# Side-chain swaps in a minibinder against an archaeal nucleoside-triphosphatase

The target, archaeal nucleoside-triphosphatase ENG57_00080 (possibly one domain of it): MRKILVTGRPRSGKSTLVKRVVEKALGKGMKVGGIMTPELKEGNVRIGFLIVDVFTGESAVMAKSGEGFPRIGKYVVYTENISRLGVNAIRRAVKEADLIIIDEIGKMELLAAPFIDAVKYAVSSEKPFLGTIGVNVDHPLEWELKSRRDVELIFLTRENWYKTYIHVLNMLNLS

The starting 64-residue minibinder: MSDDDDDDDDDDYDRDSDDDFTFTKEELRQMRAHGDDPDGFRSFIEAFLKGSAAAFIEWLRRNR

The two are predicted to dock like this:
Amino acid sequence: MRKILVTGRPRSGKSTLVKRVVEKALGKGMKVGGIMTPELKEGNVRIGFLIVDVFTGESAVMAKSGEGFPRIGKYVVYTENISRLGVNAIRRAVKEADLIIIDEIGKMELLAAPFIDAVKYAVSSEKPFLGTIGVNVDHPLEWELKSRRDVELIFLTRENWYKTYIHVLNMLNLS
Amino acid sequence: MSDDDDDDDDDDYDRDSDDDFTFTKEELRQMRAHGDDPDGFRSFIEAFLKGSAAAFIEWLRRNR
Repeated sequence: MRKILVTGRPRSGKSTLVKRVVEKALGKGMKVGGIMTPELKEGNVRIGFLIVDVFTGESAVMAKSGEGFPRIGKYVVYTENISRLGVNAIRRAVKEADLIIIDEIGKMELLAAPFIDAVKYAVSSEKPFLGTIGVNVDHPLEWELKSRRDVELIFLTRENWYKTYIHVLNMLNLS
Repeated sequence: MSDDDDDDDDDDYDRDSDDDFTFTKEELRQMRAHGDDPDGFRSFIEAFLKGSAAAFIEWLRRNR
């Protein structure tokens, strides 16, 4: 089965690409699982991020502005929520979904060691996989994933966005 | 429409945010040529762009 890993700078449209792929898969009656990490806002101000189980719709706070540890930038990272909800969502997707989504493998998520194991488990499954990874995660998992013969690494830019989207759809038999 | 620069214009943490994503004219042309519906995708984007995880979660449930 095809394993796709999309990387790119912030604002290249990685999450938009994933959302569109999820829409197409759901429109074809596929079961989609895994995680997505939408922004949490107060008015127009980003105050954090949620982690969402794509299969069930369950969510928890992944990160939020405030005091505490661990933190990245102004955000406290709730690694326990990543380790429980995020890991459970990924494992459920391996068991029950037709397509596994992990958006995003980023610095916040990589603070949770059980999340790293869950990503490896998902990529090693027989199921189609679409993941995103930040350009500067600086973590051994990046090299491990890139070295897999069955993983296609795609560098997304704003300029190649639509061609990449179509290519991903074709690889996942969604076009 | 890239508002993550407006929120954190330093080097703290620059995590991807697509809530202000707008298709280019060429992308819209290509979508129509491939039979895609940009307006359907716009509704999905609007639910996500309002910064409400509840709206996104509700969209997922409706489209399952």

The site on the target included the Arg9–Gly13 loop, the helix from Ser15 to Leu26, nearby strands and loops, and the stretch from Arg158 to Ile166. All structures and binding outcomes here were computed, not measured.

Each mutant was compared with the parent, the best design up to that point. The first parent was the starting sequence, which had no reliable predicted placement on the target.

## Asp18Ser/Asp36Gly/Phe56Met

The calculation disfavored Asp18Ser/Asp36Gly/Phe56Met. The swaps removed two loop charges and an aromatic ring in the binder's fourth helix. Neither design docked convincingly, so contacts could not explain the result.

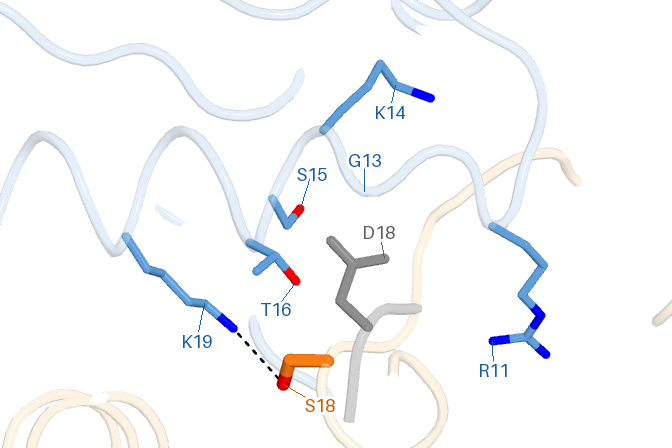
Asp18Ser near target Lys14, Ser15, Thr16 and Lys19, with the old side chain gray, the new one orange and target residues blue. In every panel, a dashed line is a polar contact in that particular model; the text counts only contacts that most of the models share.

## Ser2Phe/Asn63Leu

Ser2Phe/Asn63Leu made little difference. Adding a hydrophobic side chain near each end of the binder left its placement unresolved, and the starting sequence remained the parent.

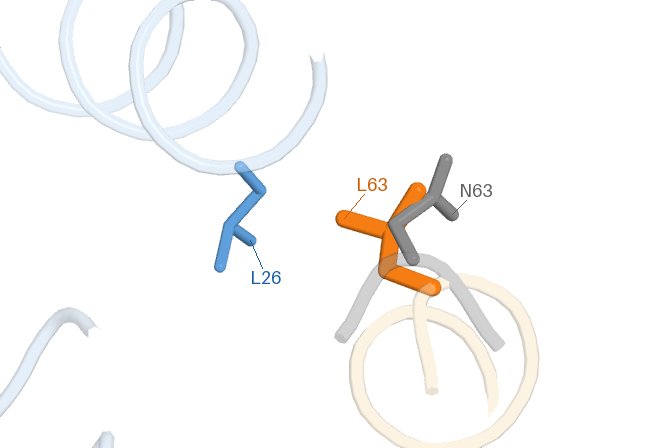
Asn63Leu beside target Leu26.

## Asp12Phe/Glu27Asp

Asp12Phe/Glu27Asp was favored and became the parent. A credible complex now emerged. Binder Asp27, in the second helix, formed a salt bridge with target Arg158, packed against target Tyr162 and hydrogen-bonded to its backbone. The shorter acid may have suited this spot. Phe12, in the first helix, made no lasting target contact, although an indirect contribution could not be excluded.

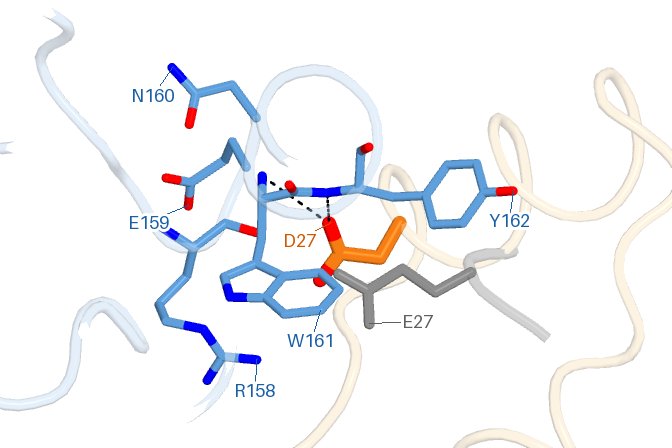
Glu27Asp beside target Arg158 to Tyr162.

## Tyr13Leu/Asp16Ser

The calculation was about neutral on Tyr13Leu/Asp16Ser, and the parent stayed. In the binder's long loop, Leu13 kept the tyrosine's packing on target Ile72, Tyr75 and Met108 but lost Phe49. Ser16 retained a hydrogen bond to the backbone of target Arg11, while giving up the aspartate's links to Lys14, Ser15 and Arg46, including the Lys14 salt bridge. Those contacts appeared dispensable here.

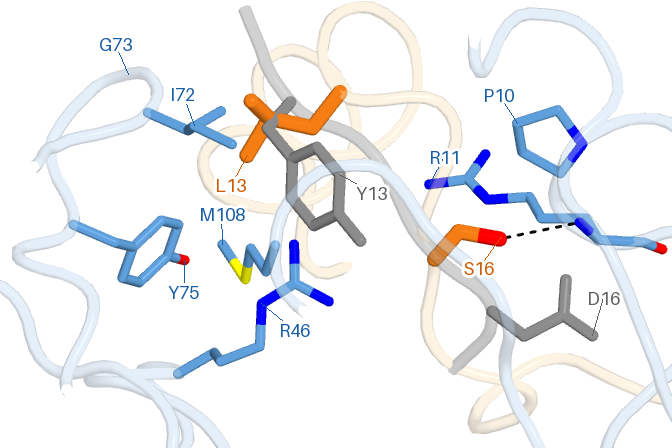
Asp16Ser and Tyr13Leu with target Arg11, Arg46, Ile72, Tyr75 and Met108.

## Phe44His/Asn63Lys

Phe44His/Asn63Lys was disfavored, and the complex became uncertain. Binder Phe44, in the third helix, had packed on target Arg20 and Glu23, whereas Asn63 had only grazed target Leu26. Charged side chains have nonpolar stems that a phenyl ring can cover, so the smaller, more polar histidine was a plausible culprit.

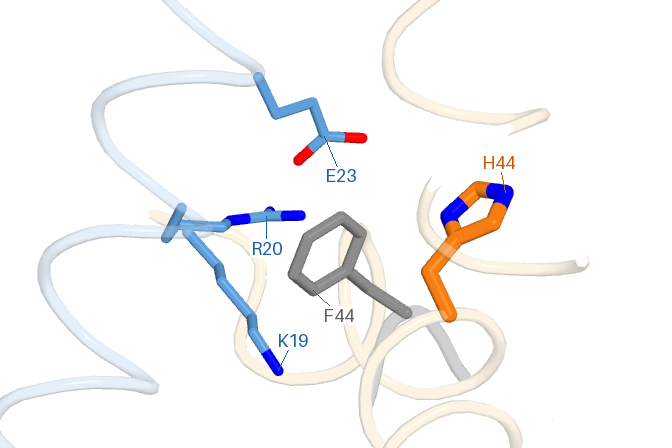
Phe44His laid onto the parent's pose, near target Lys19, Arg20 and Glu23.

## Asp19Glu/Glu26Ser

Asp19Glu/Glu26Ser left the prediction essentially unchanged and was not kept. Either acid at binder loop position 19 paired with target Lys41 while lying near the like-charged Glu39. Ser26 lost only a faint touch on target Glu159, and binder Asp18 gained a hydrogen bond to the backbone of target Thr16.

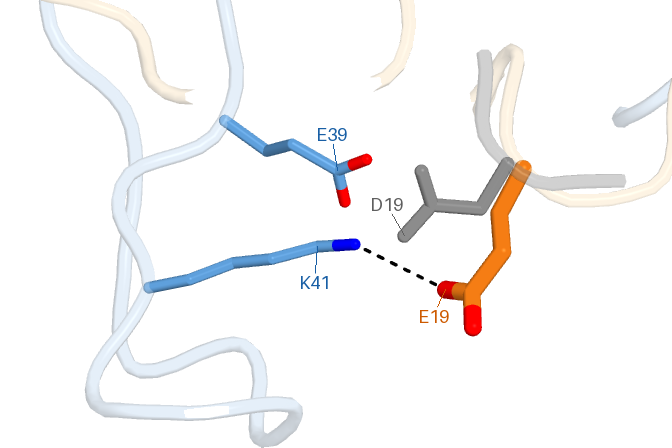
Asp19Glu with target Glu39 and Lys41.

## Asp11Leu/Phe56Trp/Trp59Phe

The calculation favored Asp11Leu/Phe56Trp/Trp59Phe, making it the new parent. In the binder's fourth helix, Trp56 kept the packing on target Lys19 and Met36 and exchanged Pro38 for Val22, perhaps filling this largely nonpolar patch better. Phe59 covered target Glu23 and Leu26 as tryptophan had. Leu11 lacked steady contacts, where aspartate had brushed target Ile72 and Gly73.

Elsewhere, a backbone hydrogen bond to target Arg158 passed from binder Thr22 to Asp20. Binder Asp27 lost its salt bridge, and binder Leu49 left target Lys19. No single swap could be credited.

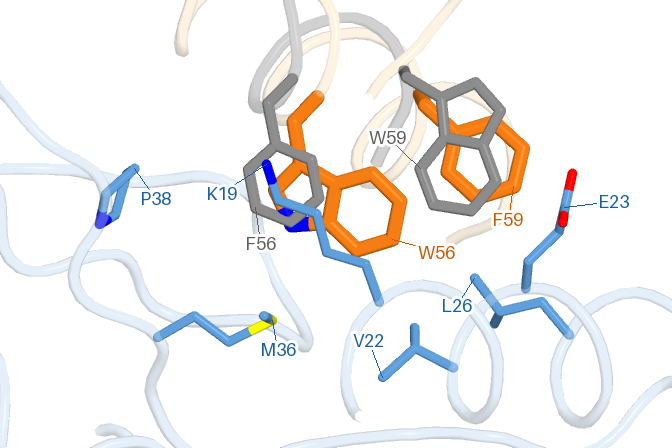
Phe56Trp and Trp59Phe against target Lys19, Val22, Glu23, Leu26, Met36 and Pro38.

## Phe21Leu/Phe23Lys/Trp56Asp

Phe21Leu/Phe23Lys/Trp56Asp was strongly disfavored, with no dependable docking. Binder loop residues Phe21 and Phe23 had both rested on target Trp161, with Phe21 also reaching Gly13, Thr16 and Arg158. Binder Trp56 had covered target Lys19, Val22 and Met36. Removing all three rings, and putting charges in place of two, probably cost too much nonpolar packing.

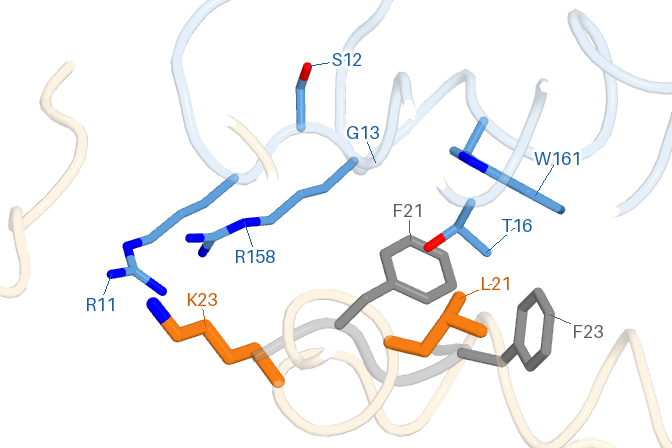
Phe21Leu and Phe23Lys near target Gly13, Thr16, Arg158 and Trp161.

## Tyr13Phe/Asp18Phe/Arg64His

Tyr13Phe/Asp18Phe/Arg64His was also heavily disfavored and had no clear binding mode. Binder Asp18 had hydrogen-bonded to target Thr16 and paired with Lys19, neither of which a phenyl ring can do. That seemed a likelier cause than the change at binder position 13, where leucine had been tolerated earlier. The terminal binder Arg64, which had packed on target Phe55, could also have mattered.

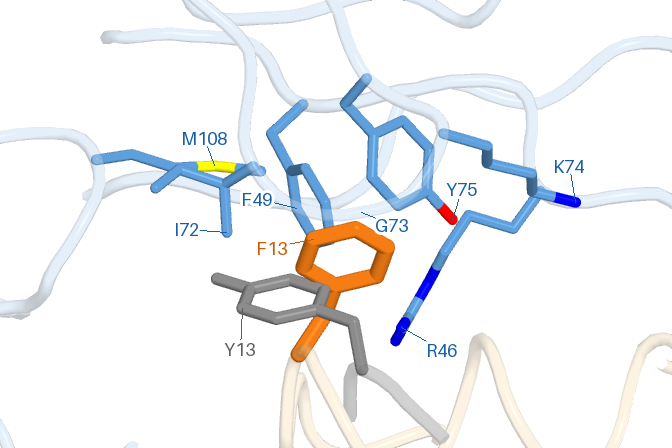
Tyr13Phe laid onto the parent's pose, near target Phe49, Ile72, Tyr75 and Met108.

## Asp10Gln/Met31Leu/Phe59Leu

The calculation went sharply against Asp10Gln/Met31Leu/Phe59Leu, and could no longer place the binder reliably. Binder Asp10 had merely skimmed target Gly73 and Lys74. Binder Met31 had packed on target Tyr162, and binder Phe59 on target Glu23 and Leu26. Leucine is hydrophobic too, but may have matched neither methionine's flexible reach nor the ring's flat face.

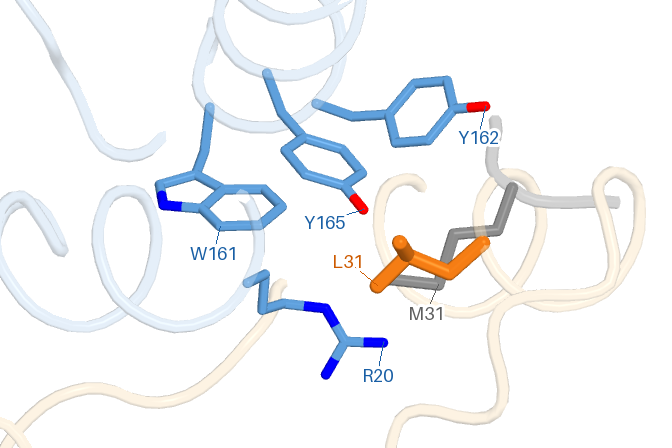
Met31Leu near target Arg20, Trp161, Tyr162 and Tyr165.

## Leu49Tyr/Ile57Thr

Leu49Tyr/Ile57Thr was disfavored. At binder position 49, in the third helix, packing moved from target Thr16 to Lys19. Binder Thr57 still met target Gly57 but lost isoleucine's contact with Val52, plausibly because it was smaller and more polar. Other contacts were reshuffled: binder Asp27 regained its salt bridge to target Arg158, while binder Asp16 lost packing on target Lys14 and a hydrogen bond to Arg46.

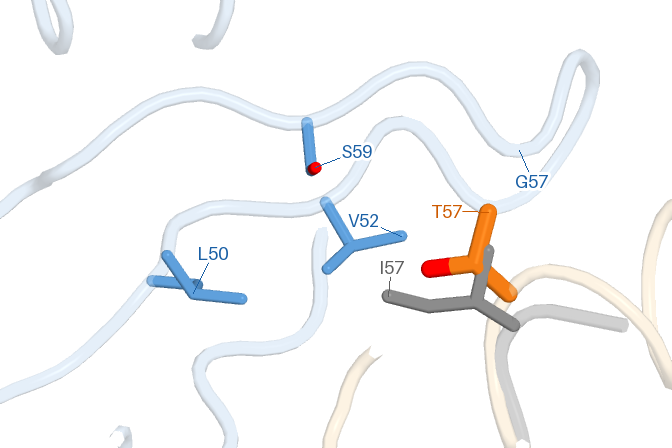
Ile57Thr with target Leu50, Val52, Gly57 and Ser59.

## Asp19Val/Met31Leu/His34Ala

Asp19Val/Met31Leu/His34Ala was disfavored by a wide margin, leaving the binder's position in doubt. Valine could not keep binder Asp19's salt bridge to target Lys41. In the binder's second helix, Met31 and His34 had both packed on target Tyr162, and His34 on Ile166 as well, a reach that alanine lacks. Met31Leu had now appeared in two poor mutants, though never alone.

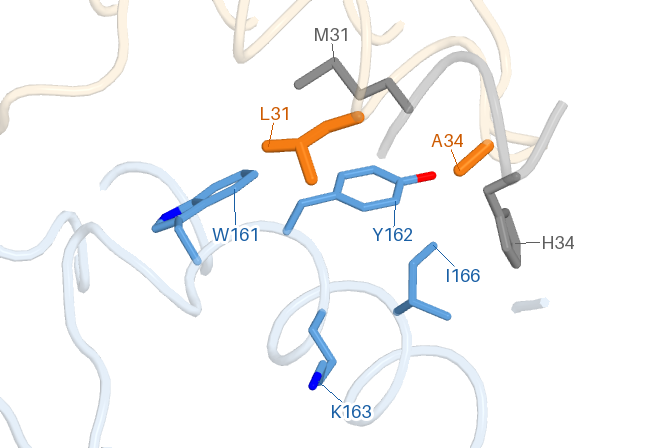
Met31Leu and His34Ala laid onto the parent's pose, near target Trp161, Tyr162 and Ile166.

## Asp19Pro/Ala53Arg

The calculation strongly disfavored Asp19Pro/Ala53Arg and found no trustworthy complex. Proline removed the charge that had paired with target Lys41 and would restrict the binder's loop. Binder Ala53 had sat against target Pro38, where a long, charged arginine may not have fitted. Either swap could have been responsible.

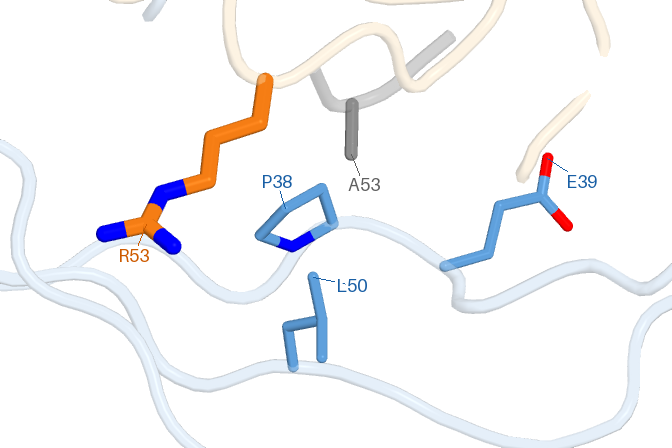
Ala53Arg laid onto the parent's pose, near target Pro38, Glu39 and Leu50.

## Thr22His/Leu49Thr

Thr22His/Leu49Thr was favored and took over as parent. Binder His22 only brushed target Arg158, as threonine had. Binder Thr49 lightly touched target Thr16 and Lys19, where leucine had packed on Thr16, and binder Asp20 lost its packing on target Arg11. The contacts did not explain the gain.

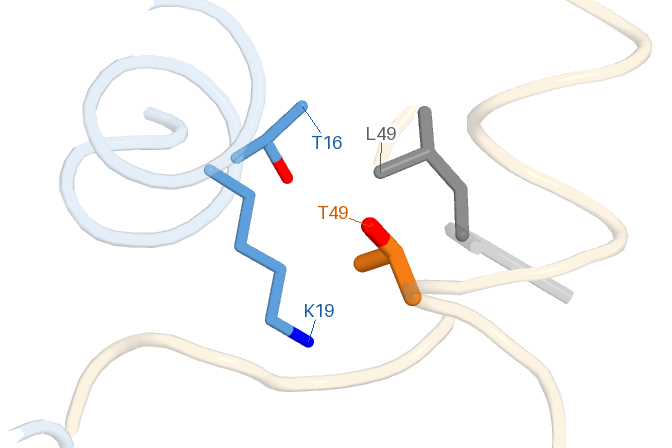
Leu49Thr beside target Thr16 and Lys19.

## Asp27Glu/Phe59Ile

Asp27Glu/Phe59Ile was strongly disfavored. The binder shifted on the target. Its Glu27 formed a salt bridge with target Arg158 but lost aspartate's packing and backbone hydrogen bond at Tyr162. Its Ile59 barely reached target Leu26 and no longer covered Glu23. Binder Asp36 left target Tyr162 and paired with Lys24, and binder Phe44 came off target Arg20. The new salt bridges apparently did not make up for the lost fit.

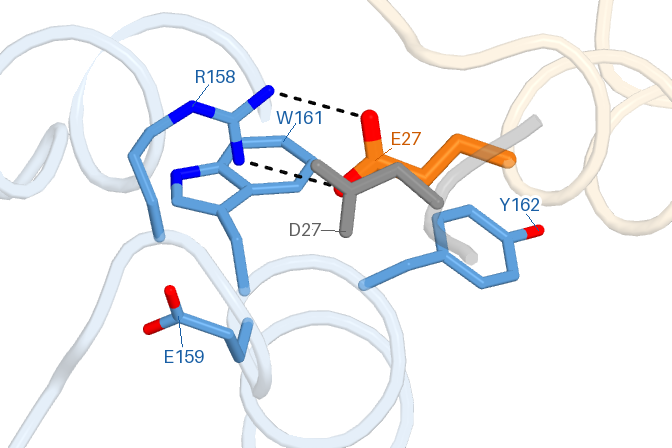
Asp27Glu with target Arg158, Glu159, Trp161 and Tyr162.

## Asp9Ser/Phe44Tyr/Ile45Leu

The calculation disfavored Asp9Ser/Phe44Tyr/Ile45Leu. Binder Tyr44 stayed on target Arg20 and Glu23 but lost Lys19, and binder Leu45 packed on target Thr16 as isoleucine had. Ser9 gave up only a glancing contact with target Ile72 and Gly73. Together with the histidine mutant, this hinted that binder position 44 preferred a ring without polar groups.

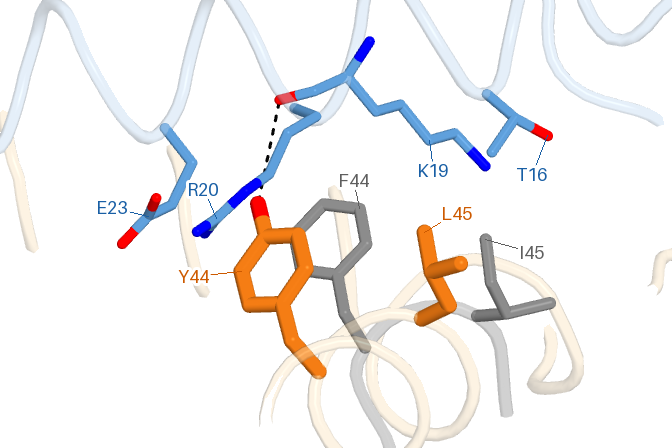
Phe44Tyr and Ile45Leu against target Thr16, Lys19, Arg20 and Glu23.

## Asp27Ser/Asn63Leu

Asp27Ser/Asn63Leu was neither favored nor disfavored, so the parent stood. Binder Ser27 traded the contacts with target Tyr162 for a hydrogen bond to the backbone of Arg158, suggesting that a short polar side chain could serve without a charge. Binder Leu63 packed on target Leu26 as asparagine had, while binder Phe59 lost that contact. Binder Asp20 and Phe21 gained packing on target Arg11 and Ser12, respectively.

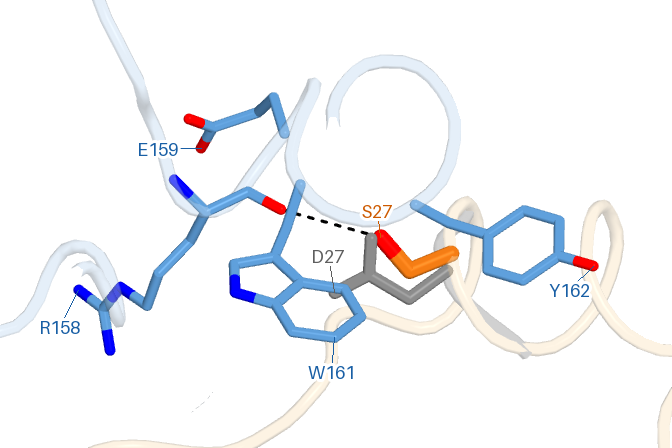
Asp27Ser with target Arg158, Glu159, Trp161 and Tyr162.

## Asp9Glu/Gly40Glu

Asp9Glu/Gly40Glu was favored by the calculation and was kept. Binder Gly40, in the third helix, had made no steady contact, but Glu40 formed a salt bridge with target Arg20, despite the nearby negative charge of Glu23. Glutamate also suits a helix better than glycine. These were plausible reasons for the gain, though the swaps were not tested apart. Binder Glu9 had no stable partner, and binder Asp16 lost its hydrogen bonds to the backbone of target Lys14 and Ser15.

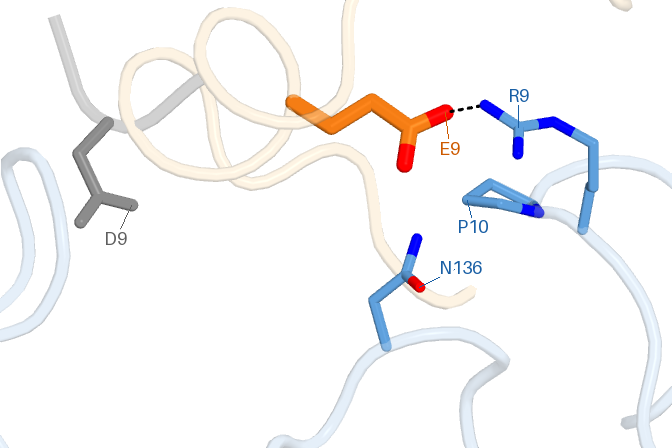
Asp9Glu near target Arg9, Pro10 and Asn136, with the old binder laid onto the new pose.

## The resulting design

The last mutant was the best overall, far more favored than the start and with a confidently predicted interface. It carried Asp9Glu/Asp11Leu/Asp12Phe/Thr22His/Glu27Asp/Gly40Glu/Leu49Thr/Phe56Trp/Trp59Phe.

Its sequence: MSDDDDDDEDLFYDRDSDDDFHFTKEDLRQMRAHGDDPDEFRSFIEAFTKGSAAAWIEFLRRNR

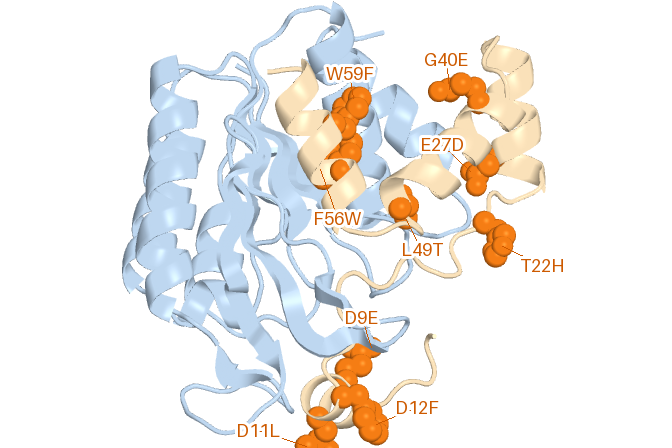
The final complex, with the target pale blue, the binder pale orange and the side chains that differ from the start as orange spheres.

## What this target wants from a binder

The predictions favored broad, largely aromatic packing on two target surfaces. Around target Trp161 and Tyr162, this came from binder Phe21, Phe23, Met31, His34 and Phe41. Along the target helix from Lys19 to Leu26, it came from binder Phe44, Trp56 and Phe59. Beside these, a small binder Ala53 met target Pro38, and a hydrophobic binder Ile57 met target Val52.

Among polar contacts, the favored designs kept binder Asp18 by target Thr16 and an acid at binder position 19 by target Lys41, and the best added binder Glu40 by target Arg20. Binder position 27 took a short polar residue, aspartate or serine. Binder positions 13, 16, 26 and 63 tolerated some change.

The predictions argued against removing the interface rings, making binder positions 44 or 57 more polar, enlarging Ala53, replacing Met31 with leucine, dropping the acids at 18 and 19, or returning to glutamate at 27. Because swaps always came in groups, these remained inferences about individual positions, and an added salt bridge did not by itself ensure better predicted binding.